Design review of a minibinder for a Terrihalobacillus nucleotidyltransferase domain

A helix-borne tryptophan was the landmark of this site on the nucleotidyltransferase domain-containing protein from Terrihalobacillus insolitus. A tyrosine and exposed leucines shared its helix, and aspartates lay on the nearby strands and loop.

Target sequence: MMVPHIQPPILNEIKENSSKFIDIEKIILFGSRSRGDHDERSDIDIAVQAPNLSQYDWLNFSLVIREEMNTLLLFDVVWLEQASEELRAKIRKEGVIIYESRNDKSKLG

The starting design, an 87-residue minibinder: EEEEEELKKEKEKLLELADKVLDIMVKVGLDKDDYKKLIKLMDKVRNADPDDLPDLFKELYKLIERLWRKVRRYRRRRRRRRERRRQ

Here is the predicted structure of the unmutated complex.
Amino acid sequence: MMVPHIQPPILNEIKENSSKFIDIEKIILFGSRSRGDHDERSDIDIAVQAPNLSQYDWLNFSLVIREEMNTLLLFDVVWLEQASEELRAKIRKEGVIIYESRNDKSKLG
Amino acid sequence: EEEEEELKKEKEKLLELADKVLDIMVKVGLDKDDYKKLIKLMDKVRNADPDDLPDLFKELYKLIERLWRKVRRYRRRRRRRRERRRQ
């Protein structure tokens, strides 16, 4: 049985916390879990695409992900717009979108 | 004046967040020099003139980000030591 990229309960927590911030556009999984060369104890590396997010909201979101998730796994949380171009290029190449905001899709109702 | 009121609100929210971060740093056992820097900068923010707040907020955000990186590295190192003892 293959190891999933992220266990579903953890993925759901990421989505729930991300949806609380209207300015978070995408969460992108990168690193070993996006490549599939991870194990169940591997860190979870996520990049946050949020060009309009405030510094306060970034710190608050990153605090929640790093310290308040229902897991013992460690997170690396990267603000995409403030990452080096080298890291952004790696994320574009190997990243997997795991959350995408629907804030501009208000017509869906 | 209304800009000063917004800065006061941002100050209060940021200090509350920084206090949560401080509690975590102490519980994790991070080096006292590091979280003392956080305490000192929080006091500086608390007592600052409004004109100084934007730069001080920037310093505080940067310090908190650096401290998170240290916490992650500390936890990784501790995890590796525990794994070796089990072997």

The binder's first and third helices met the target helix bearing Trp58, covering Tyr56, Leu59 and Leu63. Farther along the third helix, binder arginines reached the target's Asp43, Asp45 and Glu67. Every structure and binding effect here, however believable, was computed rather than measured. At each step, a script made one substitution in the current lead, the best design up to that point.

The first step put glutamate in place of binder Trp68 and brought a large predicted loss. The tryptophan had rested against the target's Leu63, Arg66 and Glu67, whereas the variant could not be placed reliably on the target. Removing a broad nonpolar ring and setting a negative charge near Glu67 may both have contributed. The starting design remained the current lead.

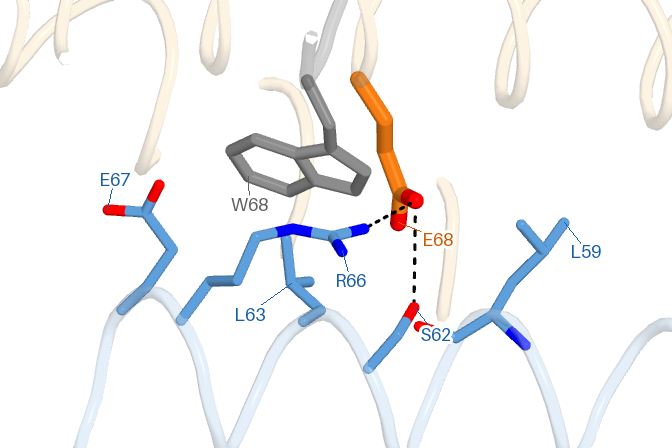
Glutamate (orange) in place of binder Trp68 (gray), with target Leu59, Ser62, Leu63, Arg66 and Glu67 in blue. The close-ups each come from a single predicted structure, whose polar contacts are dashed; only those that persist from model to model count as bonds in the text.

With asparagine in place of binder Ile24, the design was much less likely to bind, by the model. Isoleucine had reached from the first helix to lie against target Glu67, and without it no dependable complex emerged. A small polar amide probably supplied too little packing surface, and the substitution was dropped.

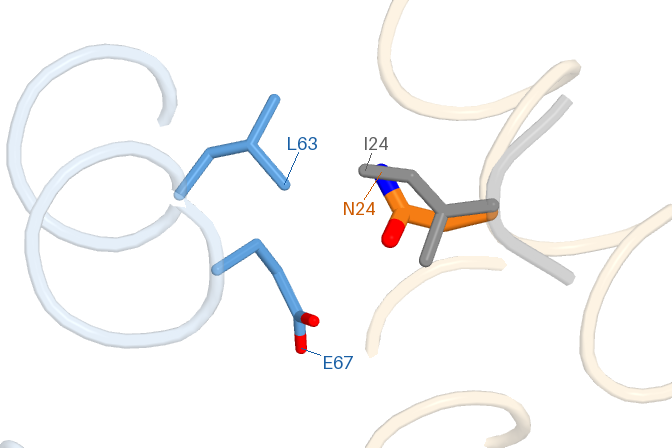
Asparagine in place of binder Ile24, beside target Leu63 and Glu67.

Leucine in place of binder Glu83 was predicted to be harmless, though no help. Near the end of the third helix, a salt bridge with target Arg41 gave way to a glancing touch. That ion pair apparently added little, as is common where water competes for the charges. Glutamate stayed.

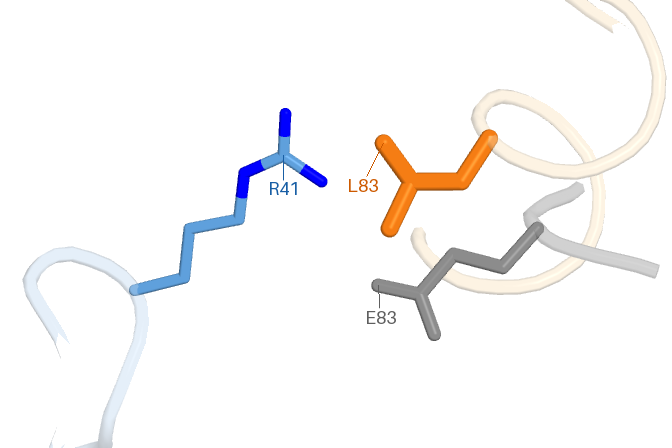
Leucine in place of binder Glu83, with target Arg41.

Alanine in place of binder Ile24 was predicted to diminish binding sharply and was discarded. Where isoleucine had met target Glu67, there was again no trustworthy arrangement to inspect. Since alanine is nonpolar, the result suggested that this position depended on bulk as well as on the character of the side chain.

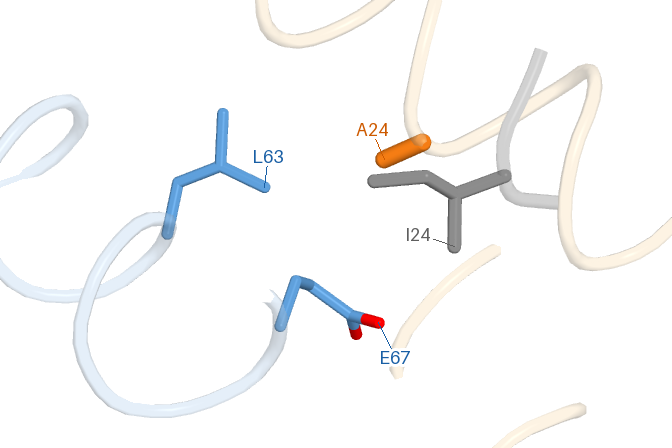
Alanine in place of binder Ile24, near target Leu63 and Glu67.

Phenylalanine in place of binder Tyr61 gave a predicted gain. The tyrosine, on the third helix, had touched target Gln55, Tyr56 and Leu59, and the new ring kept Gln55 and Leu59. A lost contact did not explain the gain, but the hydroxyl had shown no hydrogen bond to the target, so its removal may have spared the cost of burying a polar group. This variant became the current lead.

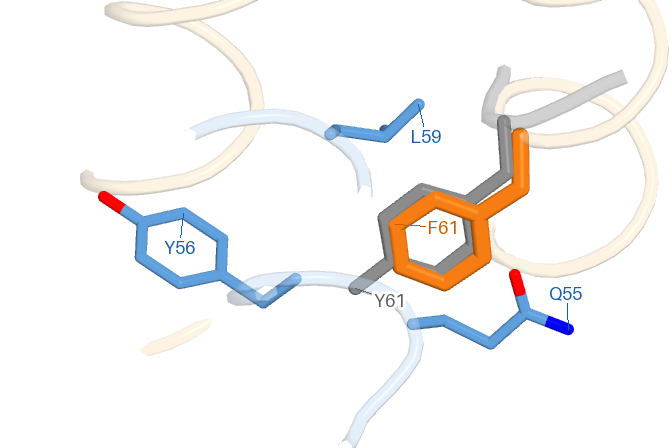
Phenylalanine in place of binder Tyr61, with target Gln55, Tyr56 and Leu59.

Predicted binding held level with lysine in place of binder Arg79. Lysine preserved the salt bridge to target Asp43 and added a hydrogen bond to the backbone of target Arg41, while binder Arg72 lost its own bridge to Asp43. These shifts may have cancelled out, and arginine was retained.

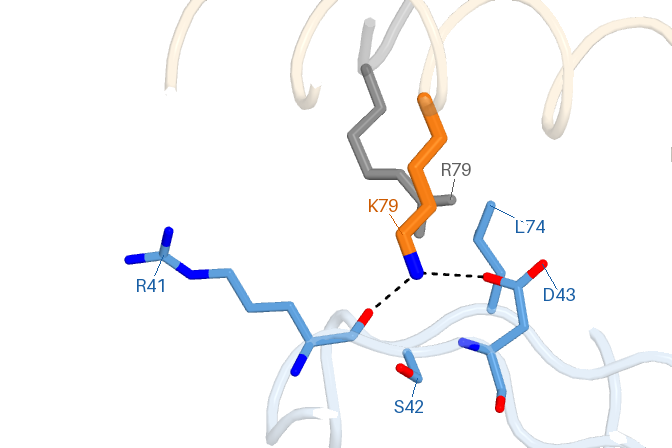
Lysine in place of binder Arg79, among target Arg41, Ser42, Asp43 and Leu74.

The next step set asparagine in place of binder Val71, and the modelled interface deteriorated severely. Valine had only grazed target Glu67, so its contacts could not account for the variant's lack of a settled binding position. Asparagine is a poor helix former and may have disturbed the third helix or its packing within the binder. Valine was kept.

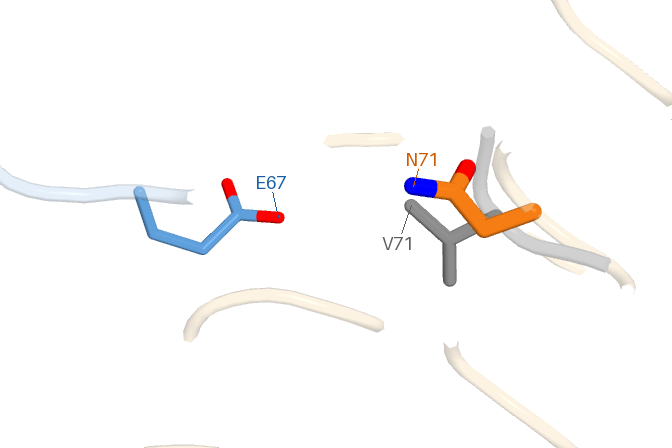
Asparagine in place of binder Val71, with target Glu67.

With phenylalanine in place of binder Trp68, the modelled interface improved. The smaller ring still lay on target Leu63 and Arg66 but exchanged Glu67 for Ser62. Elsewhere, binder Glu65 gave up its salt bridge to target Arg66 and settled back against target Leu59, and binder Arg76 met target Leu74. Phenylalanine seemed to fit this stretch of helix more neatly than the larger indole, and it joined Phe61 in the current lead.

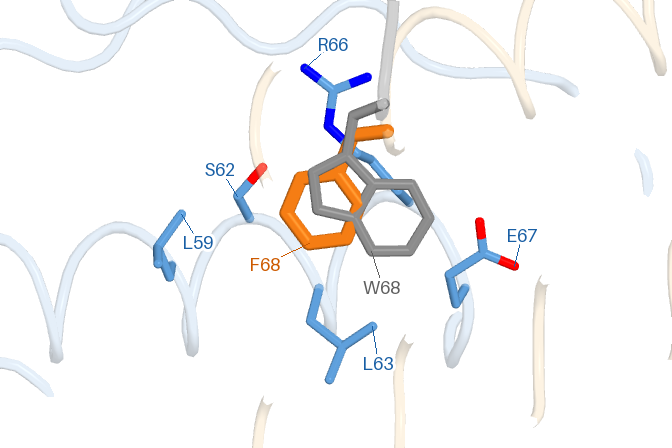
Phenylalanine in place of binder Trp68, with target Leu59, Ser62, Leu63, Arg66 and Glu67.

Alanine in place of binder Phe68 was predicted to be very harmful. The ring had covered target Ser62, Leu63 and Arg66, and once it was cut back to a methyl group, the model found no convincing way to seat the binder. This pointed to the ring as an anchor of the interface, and phenylalanine remained.

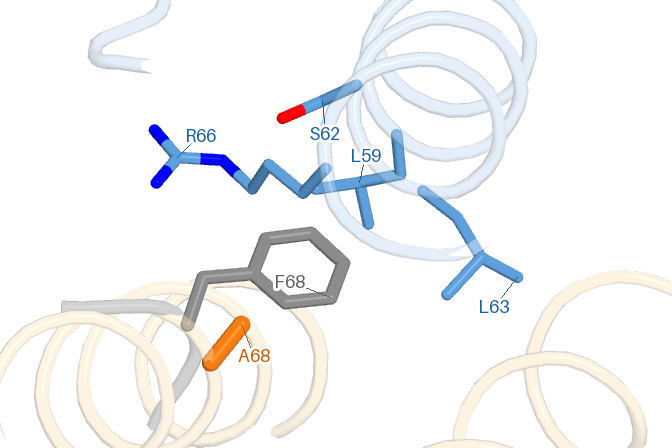
Alanine in place of binder Phe68, overlaid on the earlier design's pose, with target Leu59, Ser62, Leu63 and Arg66.

Tyrosine in place of binder Leu14 was predicted to boost binding. From the first helix, leucine had scarcely reached target Tyr56, whereas tyrosine lay against that residue and hydrogen-bonded to its backbone. Binder Phe61 also gained contact with target Trp58 and Trp79. The longer side chain plausibly closed a gap at the edge of the site, and its hydroxyl, unlike that of the former Tyr61, had a partner on the target. Tyr14 was carried forward with Phe61 and Phe68.

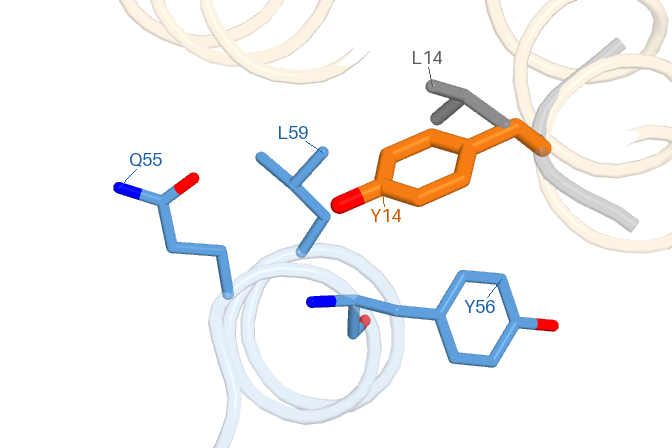
Tyrosine in place of binder Leu14, beside target Gln55, Tyr56 and Leu59.

Aspartate in place of binder Glu83 made no appreciable difference to predicted binding and was not adopted. The shorter acid still formed the salt bridge to target Arg41. Together with the earlier leucine, it suggested a position indifferent to both reach and charge.

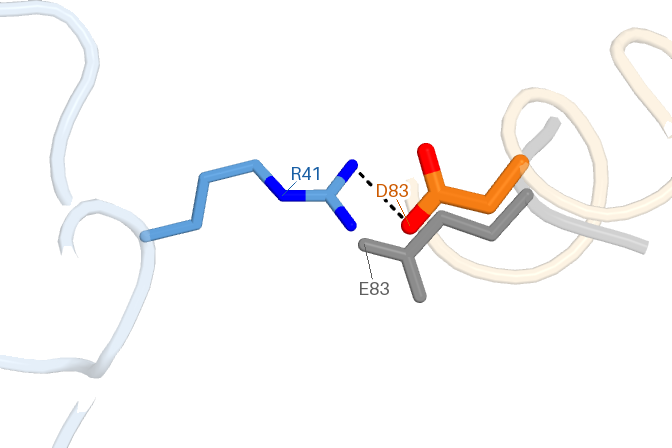
Aspartate in place of binder Glu83, with target Arg41.

Histidine in place of binder Ile24 left the design about as likely to bind, by the model. It kept the contact with target Glu67, added target Leu63 and Glu68, and hydrogen-bonded to the latter. Binder Val21 also reached target Leu63, and binder Arg72 recovered a salt bridge with target Asp45. The ring presumably supplied bulk that alanine and asparagine lacked, showing that some polarity could be accommodated. The extra contacts brought no net benefit, however, and isoleucine stayed.

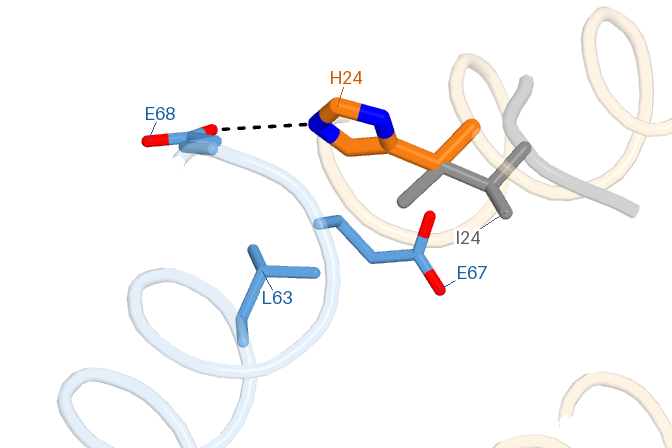
Histidine in place of binder Ile24, with target Leu63, Glu67 and Glu68.

Putting alanine in place of binder Arg75 caused a large predicted loss. Alanine still touched target Leu74, but the arginine's salt bridge to target Glu67 was gone. That charge pair, close to the nonpolar center of the interface, thus appeared to matter far more than the outlying one made by binder Glu83. The current lead kept its arginine.

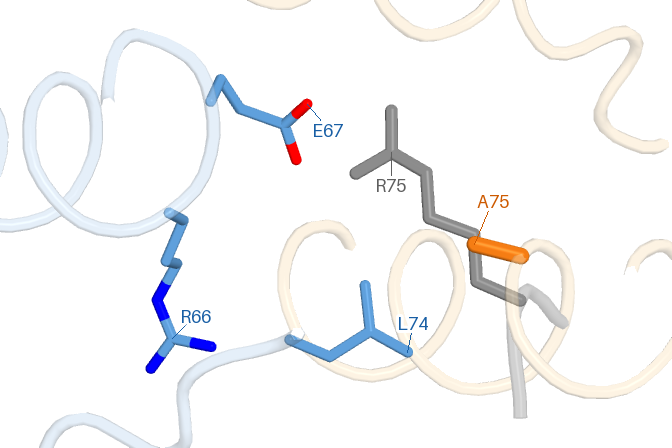
Alanine in place of binder Arg75, near target Arg66, Glu67 and Leu74.

Alanine in place of binder Asp31 was predicted to be harmless. Neither side chain made lasting contact with the target from this loop. The salt bridge between binder Glu83 and target Arg41 disappeared in the variant, another sign that it was dispensable. The substitution was not carried forward.

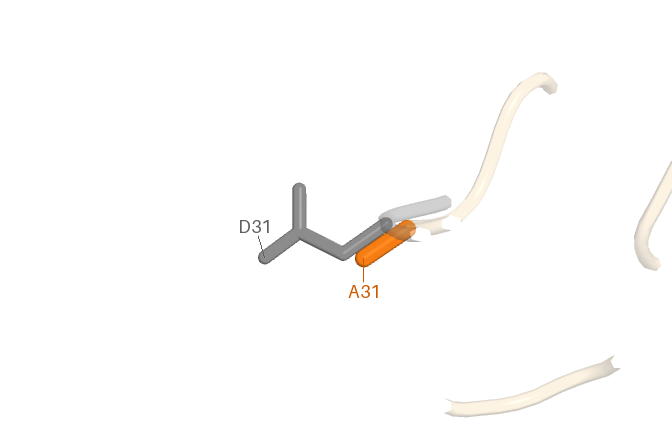
Alanine in place of binder Asp31, with no target residue near enough to be drawn.

Tyrosine in place of binder Phe68 yielded neither a predicted gain nor a loss. Its ring held on to target Ser62, Leu63 and Arg66 and also touched Leu59, whose backbone it hydrogen-bonded. Meanwhile, binder Leu17 lost contact with target Asn60. The new bond may only have repaid the cost of taking the hydroxyl out of water, and phenylalanine stayed in the current lead.

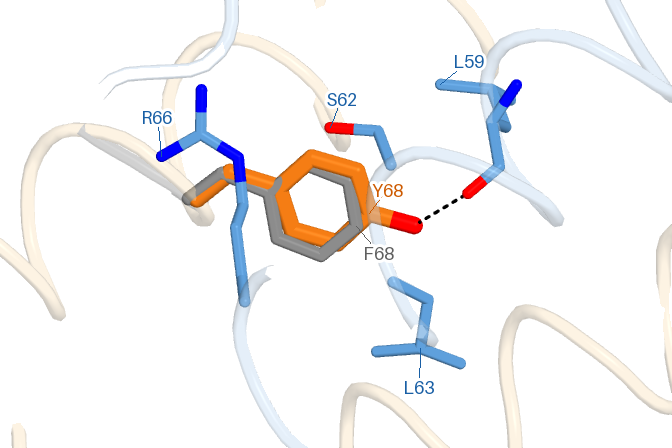
Tyrosine in place of binder Phe68, with target Leu59, Ser62, Leu63 and Arg66.

With lysine in place of binder Arg76, the modelled interface fared about the same. Either residue formed a salt bridge with target Asp43, so a positive charge on a long, flexible side chain seemed sufficient. The current lead went unchanged.

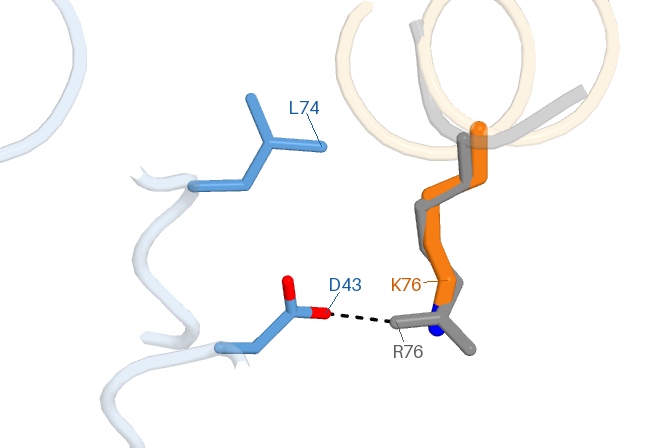
Lysine in place of binder Arg76, beside target Asp43 and Leu74.

Isoleucine in place of binder Phe68 was predicted to diminish binding greatly. It touched target Leu63 and Arg66 but no longer Ser62. Binder Val21 and Arg79 gained contacts with target Leu63 and Leu74, respectively, while binder Arg72 came close to the like charge of target Arg66. A branched aliphatic group apparently could not reproduce the fit of a flat ring, and repulsion may have added to the cost. The variant was set aside.

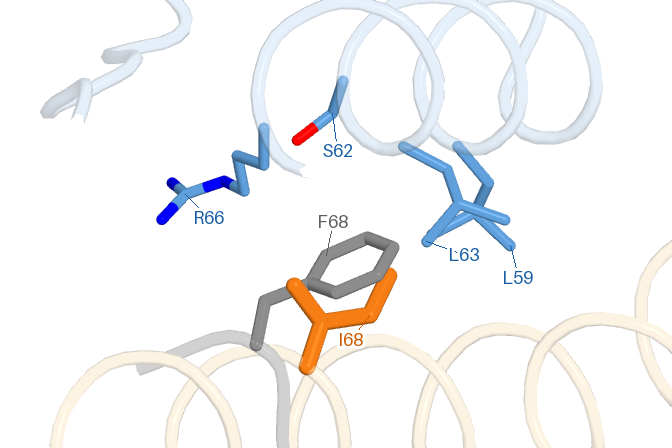
Isoleucine in place of binder Phe68, with target Leu59, Ser62, Leu63 and Arg66.

Arginine in place of binder Lys13 left predicted binding essentially where it was. Both residues leaned on target Tyr56 from the first helix, and the guanidinium found no new partner. Either long side chain probably offered similar cover, and lysine was retained.

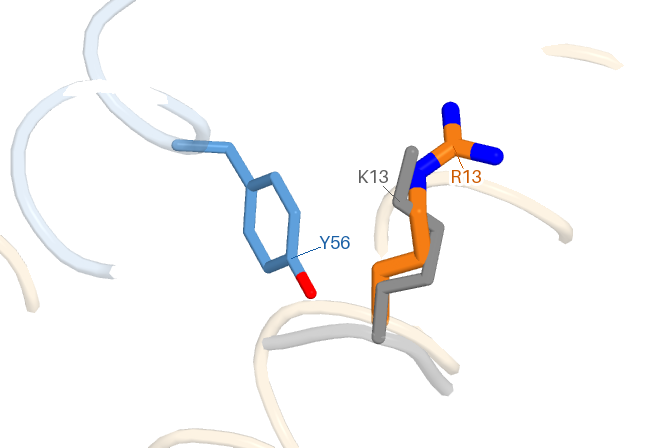
Arginine in place of binder Lys13, with target Tyr56.

The best design overall carried tyrosine in place of Leu14, phenylalanine in place of Tyr61 and phenylalanine in place of Trp68. By the model, it was far more likely to bind than the starting design, and its interface was predicted with confidence.

Final sequence: EEEEEELKKEKEKYLELADKVLDIMVKVGLDKDDYKKLIKLMDKVRNADPDDLPDLFKELFKLIERLFRKVRRYRRRRRRRRERRRQ

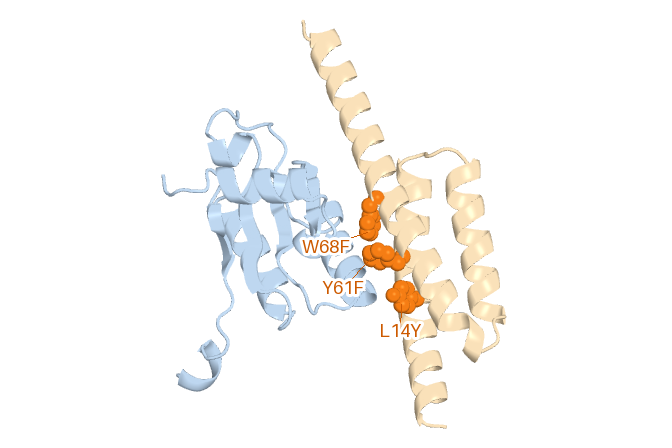
The whole final complex, with the target in pale blue, the binder in pale orange and the side chains that differ from the start as orange spheres.

The predictions favored a binder that covered the target helix from Gln55 to Glu67 with well-fitted aromatic rings. Binder position 68, over target Ser62, Leu63 and Arg66, did best with phenylalanine or tyrosine and less well with tryptophan. Position 61 favored phenylalanine over tyrosine beside target Gln55 and Leu59, while position 14 favored a tyrosine able to reach the backbone of target Tyr56. Position 24 called for a substantial side chain, isoleucine or histidine, against target Glu67. Binder Leu17, Lys20, Ile64, Glu65 and Arg72 also lined the interface, but their preferences went untested.

Among the charges, the predictions favored keeping binder Arg75 paired with target Glu67, and accepted either arginine or lysine at positions 76 and 79, opposite target Asp43. Binder positions 13, 31 and 83 tolerated the substitutions tried without benefiting from them. The choices to avoid, by the model, were glutamate, alanine or isoleucine at binder position 68, alanine or asparagine at 24, asparagine at 71 and alanine at 75.